# Fitting a Minibinder to Ribosome-Binding Factor A

An arginine projects from the last helix of ribosome-binding factor A, offering a partner both a charged tip and a long aliphatic stem. This protein, from Gammaproteobacteria, is the target of a helical minibinder of 67 residues.

Target sequence: MPRDYPRTRRVGEQIQRELAMLVREQIKDPRLGMTTVSAVQVSRDFSHAKVYVTVLGEPEVQRQSLQVLRRAAGFLRHELGRRMLIRTVPELHFVYDESIERGSRLSDLIEQAVTEDKARHRD

Starting binder: QSYLEFRKAFFKELLERMEKLVRTASVERAREVFGEQSDSEIEKILNSVGSPRADKMLDKYKEIMAQ

Computed backbone of the complex, before any changes:
Amino acid sequence: MPRDYPRTRRVGEQIQRELAMLVREQIKDPRLGMTTVSAVQVSRDFSHAKVYVTVLGEPEVQRQSLQVLRRAAGFLRHELGRRMLIRTVPELHFVYDESIERGSRLSDLIEQAVTEDKARHRD
Amino acid sequence: QSYLEFRKAFFKELLERMEKLVRTASVERAREVFGEQSDSEIEKILNSVGSPRADKMLDKYKEIMAQ
Repeated sequence: MPRDYPRTRRVGEQIQRELAMLVREQIKDPRLGMTTVSAVQVSRDFSHAKVYVTVLGEPEVQRQSLQVLRRAAGFLRHELGRRMLIRTVPELHFVYDESIERGSRLSDLIEQAVTEDKARHRD
Repeated sequence: QSYLEFRKAFFKELLERMEKLVRTASVERAREVFGEQSDSEIEKILNSVGSPRADKMLDKYKEIMAQ
């Protein structure tokens, strides 16, 4: 039933913002790469949340970062509950989208090429 | 649904960046940039867009890499 769609969307967006801060501020594992929380999709009963992430860097950094996040899922869920003050805090399932990562890498290469061309033109 | 919308916007913007590179850079420079990825990676990226515009970019990519 899509009747609770606006609430699940609002909760998902809030979780996205809170997790972005928590991952940046509270996860001190040096194996965690530069991570972006791209989207959060909360189930209709609020019991589960898919957390879509991207990680910049080499494939091994990406795999290690996902492992770190998954091991920290319980900690992150606990901290999320403290920040949001909600009675039902969803279980966090971190999802890595390889197509987004591939696209991000290509996008960075294009931007680097454009930046190098502009630098040569300045002189 | 919201993830699908994010994904669609991301790949649309990426296609626009690829088109700009092809339009403004030399063929040699474009080949260097695209050559950092394999042909199958480029095909996977463009298939993620799944539009006639992306198909045209795939054709242009193949032309660039064949030179």

The arginine is Arg102, and the target's Leu106, Leu109 and Ile110 continue from it as a nonpolar stripe. Each candidate is compared with the incumbent, the best design so far. All structures and binding effects are computed with a model, and none is measured.

## Serine 38 to proline

Per the model, swapping serine 38 to proline probably does not alter affinity. This loop serine makes no steady target contact, and proline only grazes the target's Arg102. The starting design remains the incumbent.

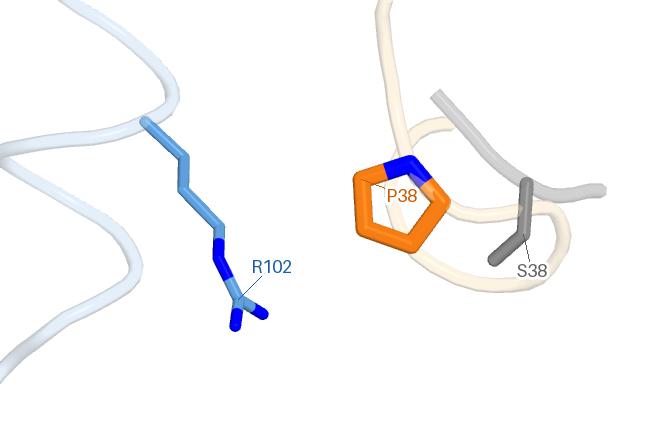
Serine 38 to proline near target Arg102, with the old side chain gray, the new one orange and the target residue blue. Only one of the repeated predictions is pictured each time, with dashes for its possible hydrogen bonds; the description keeps to bonds found in a majority of the models.

## Glutamine 37 and isoleucine 45 to phenylalanine

From what the model says, changing both glutamine 37 and isoleucine 45 to phenylalanine likely enhances binding. In the binder's loop, Gln37 rests on the target's Leu106, whereas Phe37 also reaches Arg102, Arg105 and Leu109. In helix 3, Ile45 skims the target's Arg102, Gly103 and Leu106, whereas Phe45 settles against these and Ser99.

The broad rings plausibly bury more of the leucines and arginine stems, though neither swap can be credited alone. Both are carried forward.

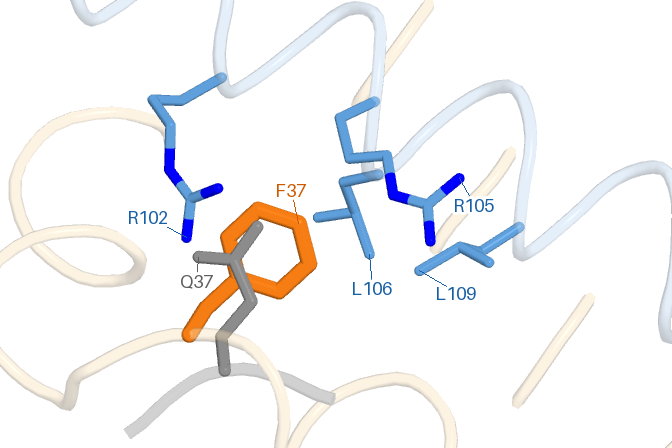
Glutamine 37 to phenylalanine, with target Arg102, Arg105, Leu106 and Leu109.

## Tyrosine 3 to phenylalanine, phenylalanine 11 to isoleucine

Change tyrosine 3 to phenylalanine and phenylalanine 11 to isoleucine, and you get no predicted shift in binding. In helix 1, Tyr3 brushes the target's Asp97 and Ile100, while Phe3 lies against Thr54 and Ile100. Position 11 loses its hold on the target's Ile100 and scarcely meets Ser99. Gain and loss may cancel, and the incumbent stays.

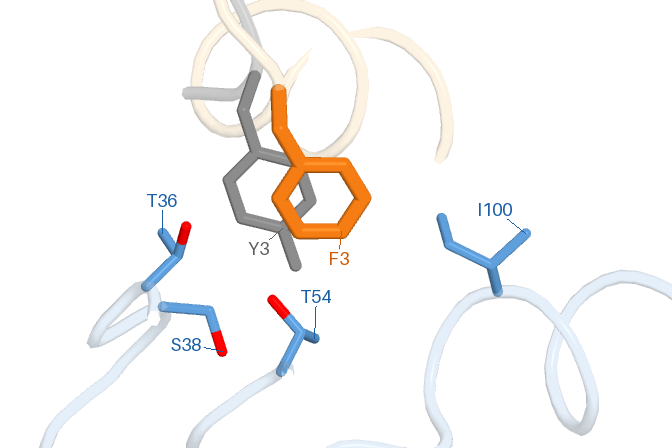
Tyrosine 3 to phenylalanine, with target Thr36, Ser38, Thr54 and Ile100.

## Glutamate 41 to aspartate

Per the model, glutamate 41 to aspartate probably leaves affinity unchanged. The shorter acid in helix 3 keeps the salt bridge to the target's Arg102, which may be why it serves, although binder Glu36 loses a backbone hydrogen bond to that arginine. Glutamate is retained.

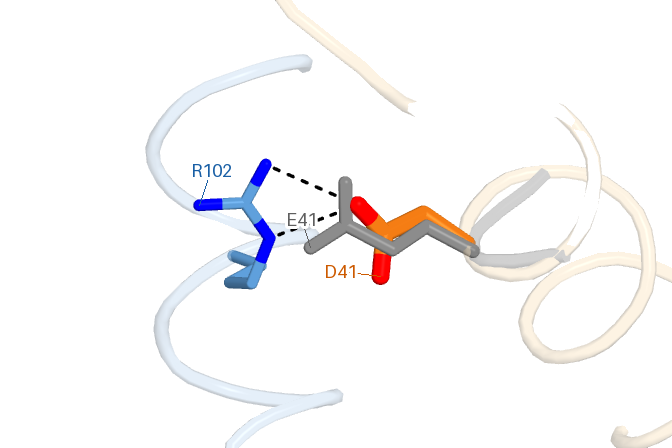
Glutamate 41 to aspartate beside target Arg102.

## Leucine 14 to valine, arginine 29 to tyrosine

The model suggests that leucine 14 to valine with arginine 29 to tyrosine likely diminishes binding. Valine keeps leucine's contacts with the target's Gly103, Leu106 and Ser107. In helix 2, Tyr29 trades a salt bridge with the target's Glu116 for contact with Asp117 and a hydrogen bond to the Ala113 backbone. The binder shifts, and its Arg7 loses a hydrogen bond to target Ser99. Either swap could be responsible, and neither is kept.

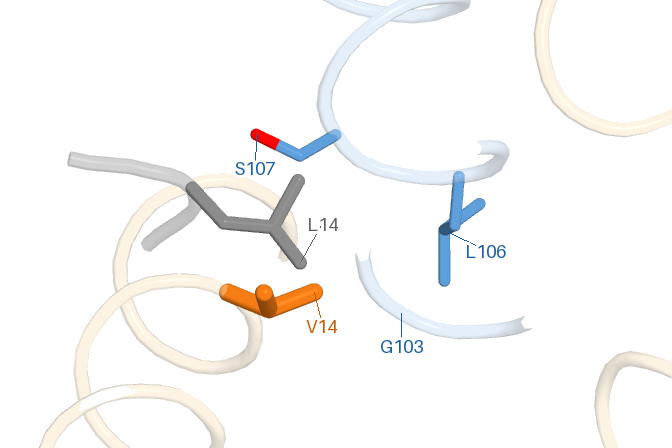
Leucine 14 to valine, with target Gly103, Leu106 and Ser107.

## Glutamate 13 to tyrosine

Swap glutamate 13 to tyrosine, and predicted binding stays level. The glutamate has no lasting target partner, and the ring only brushes the target's Ser107, which loses its hydrogen bond with binder Arg17. The incumbent stands.

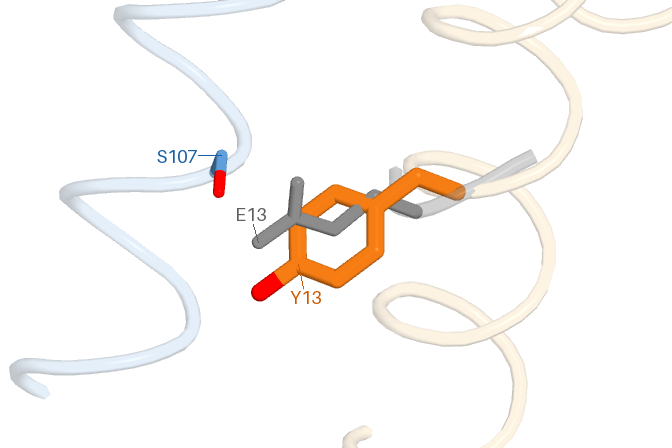
Glutamate 13 to tyrosine near target Ser107.

## Methionine 18 to valine, leucine 21 to serine

Per the model, methionine 18 to valine with leucine 21 to serine probably lowers affinity sharply. Both original helix 1 residues cover the target's Ile110, and Met18 also meets Leu106. The candidate cannot be placed reliably, so its contacts are unknown, but shorter side chains may leave the stripe exposed. The pair is discarded.

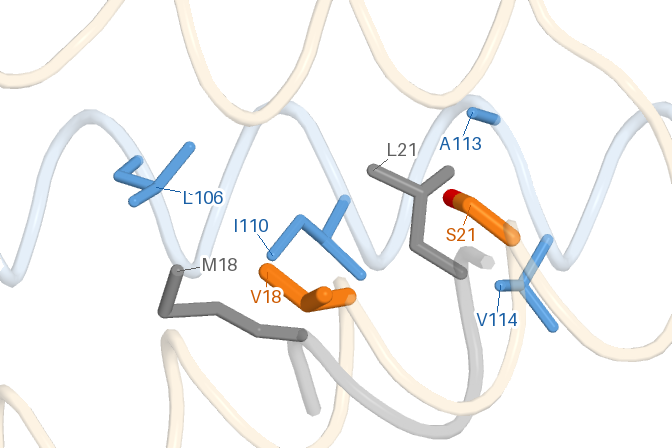
Methionine 18 to valine and leucine 21 to serine, overlaid on the earlier pose, with target Leu106, Ile110, Ala113 and Val114.

## Arginine 7 to lysine

From what the model says, arginine 7 to lysine likely has no effect on binding. Lysine reproduces the salt bridge to the target's Asp97 and the hydrogen bond to Ser99, suggesting that either long cation suits this spot. Arginine stays.

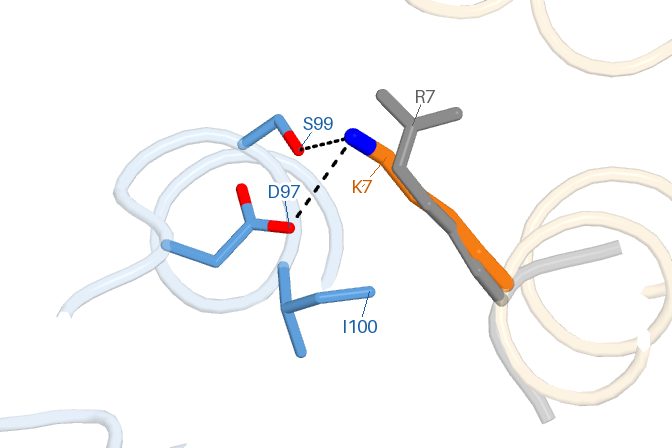
Arginine 7 to lysine, with target Asp97, Ser99 and Ile100.

## Phenylalanine 37 to aspartate

Change phenylalanine 37 to aspartate, and what you get is a predicted decline in binding. The ring's contacts with the target's Arg102, Arg105, Leu106 and Leu109 vanish, and the binder shifts. An acid might seem suited to the arginines, yet aspartate finds no steady partner. Nonpolar coverage appears to matter more here, and Phe37 remains.

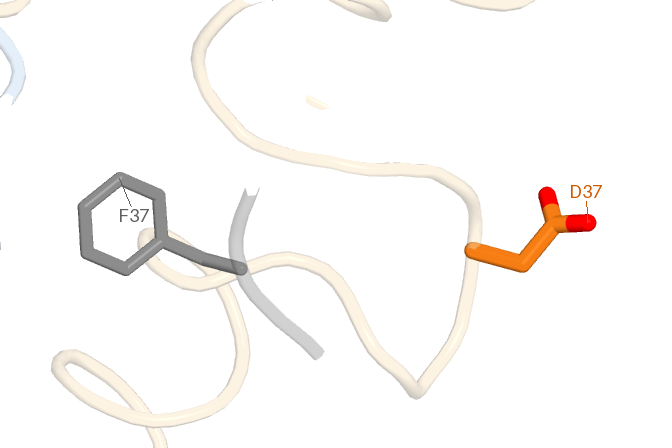
Phenylalanine 37 to aspartate, with no target residue near enough to draw.

## Phenylalanine 45 to tyrosine

Per the model, phenylalanine 45 to tyrosine probably does not change affinity. Both rings lie against the target's Ser99, Arg102, Gly103 and Leu106. Nearby packing rearranges a little, but the hydroxyl seems to add nothing, and the swap is not adopted.

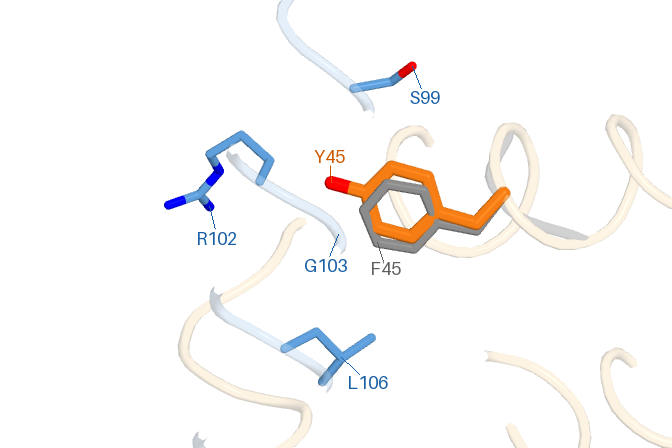
Phenylalanine 45 to tyrosine, with target Ser99, Arg102, Gly103 and Leu106.

## Valine 33 to tryptophan

By the model's account, valine 33 to tryptophan likely weakens binding greatly. Val33, in helix 2, sits against the target's Leu109. The candidate yields no trustworthy arrangement of the complex, so crowding by the large indole is only an inference. Valine is kept.

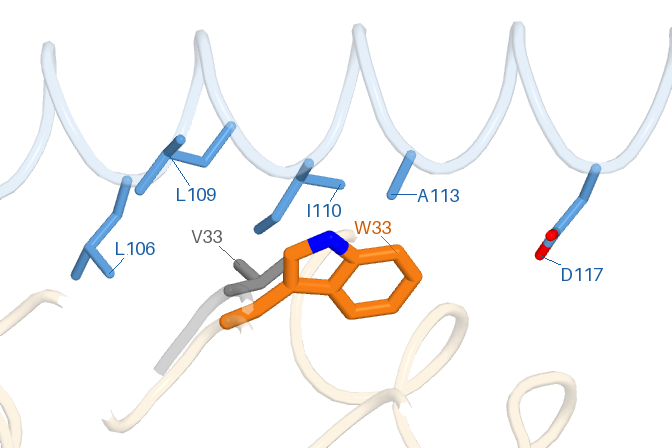
Valine 33 to tryptophan, with target Leu106, Leu109, Ile110, Ala113 and Asp117.

## Arginine 17 to alanine, arginine 29 to leucine

Swap arginine 17 to alanine and arginine 29 to leucine, and computed binding hardly moves. Salt bridges to the target's Glu111 and Glu116 disappear, as does a hydrogen bond to Ser107. Ala17 still meets target Ile110, and Leu29 rests on Ala113 and Asp117. Those bridges may be worth little, as is common where water competes for the charges. The incumbent holds.

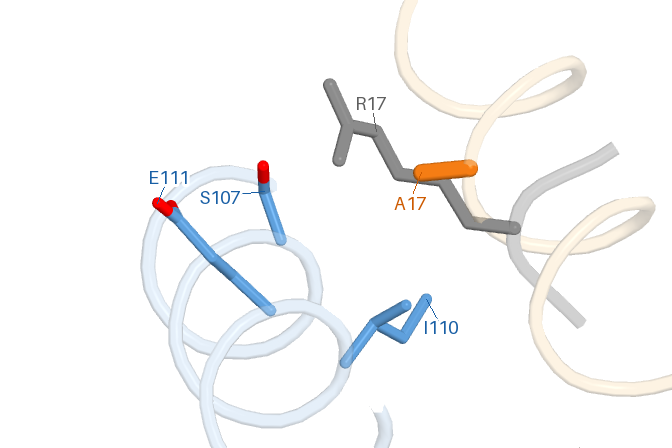
Arginine 17 to alanine, with target Ser107, Ile110 and Glu111.

## Phenylalanine 10 to tyrosine, methionine 18 to leucine

Per the model, phenylalanine 10 to tyrosine with methionine 18 to leucine probably leaves affinity as it is. The ring stays on the target's Ile100 and Gly103 and adds hydrogen bonds to Ser104 and the Ile100 backbone. Leu18 keeps target Ile110 but loses Leu106. These changes may offset each other, and neither is retained.

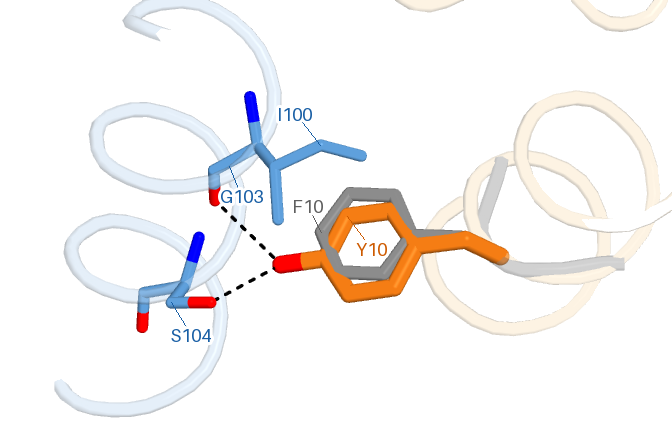
Phenylalanine 10 to tyrosine, with target Ile100, Gly103 and Ser104.

## Valine 33 to lysine, phenylalanine 45 to glutamine

From what the model says, valine 33 to lysine with phenylalanine 45 to glutamine likely diminishes binding severely. The original residues cover the target's Leu109 and the patch around Gly103, while their replacements cannot be located with confidence. Burying polar groups there is presumably costly, though the two effects cannot be separated. Both swaps are dropped.

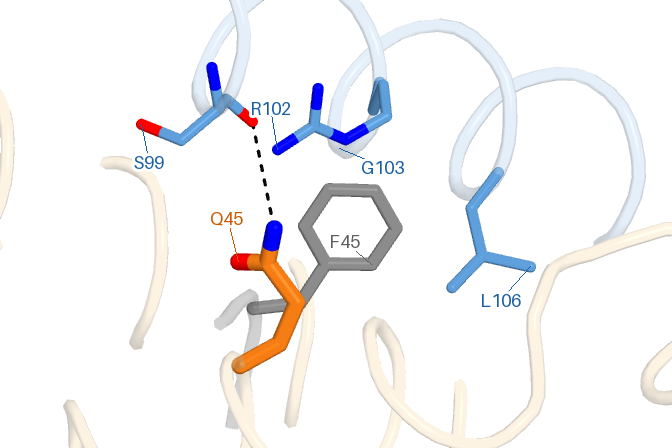
Phenylalanine 45 to glutamine, with target Ser99, Arg102, Gly103 and Leu106.

## Phenylalanine 10 to glutamate, glutamate 41 to tyrosine

Change phenylalanine 10 to glutamate and glutamate 41 to tyrosine, and you get a steep fall in predicted binding. The pair removes a ring from the target's Ile100, Gly103 and Ser104, and an acid from Arg102. Either loss could matter, and the modelled complex is too uncertain to show new contacts. The incumbent is unchanged.

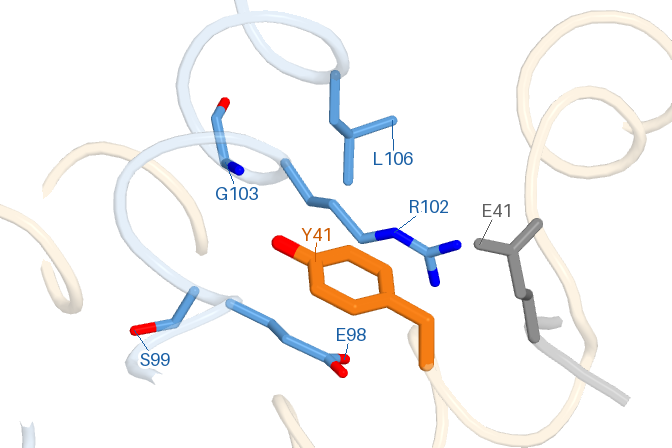
Glutamate 41 to tyrosine, with target Glu98, Ser99, Arg102, Gly103 and Leu106.

## Lysine 44 to leucine

Per the model, lysine 44 to leucine probably boosts affinity by a large margin. In helix 3, Lys44 touches the target's Ser99. Leucine keeps that contact and adds Tyr52 on a target strand, although binder Phe6 loses Ile100. A nonpolar side chain plausibly suits the tyrosine ring better. Removing a positive charge may also help, since Lys44 lies near target Arg102 in the starting design. This candidate becomes the incumbent.

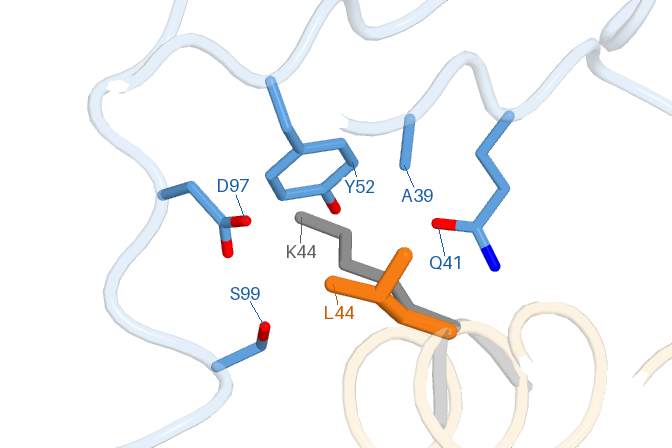
Lysine 44 to leucine, with target Ala39, Gln41, Tyr52, Asp97 and Ser99.

## The design with Phe37, Leu44 and Phe45

The best design overall combines glutamine 37 to phenylalanine, isoleucine 45 to phenylalanine and lysine 44 to leucine. It is predicted to bind far better than the start, with a confidently modelled interface.

Final binder: QSYLEFRKAFFKELLERMEKLVRTASVERAREVFGEFSDSEIELFLNSVGSPRADKMLDKYKEIMAQ

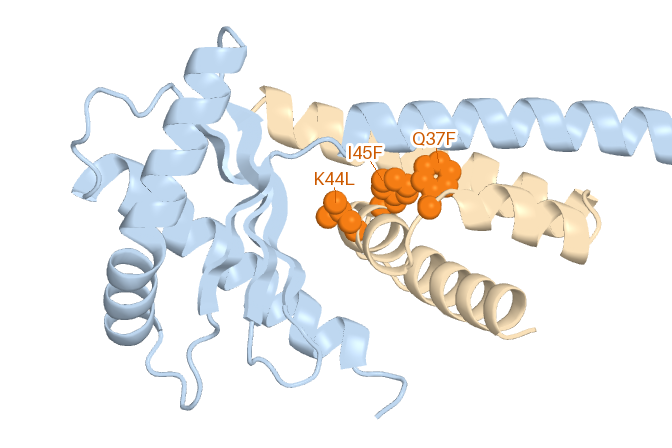
The final complex, with the target pale blue, the binder pale orange and the side chains changed from the start as orange spheres.

## What this target wants from a binder

The predictions favor nonpolar coverage of the target helix from Ile100 to Ile110, extended onto Tyr52. On the binder, that means phenylalanine at 37, phenylalanine or tyrosine at 10 and 45, leucine at 44 and a compact valine at 33. Paired swaps suggest, less firmly, keeping leucine at 14 and 21 and methionine or leucine at 18.

Charged positions appear more forgiving. Arginine or lysine at binder position 7 pairs with target Asp97, either acid at 41 pairs with Arg102, and the binder's salt bridges from 17 and 29 seem dispensable. The predictions disfavor aspartate at 37, great bulk at 33, and combinations that shorten the nonpolar side chains of helix 1 or replace the rings at 10 or 45 with charged or amide side chains.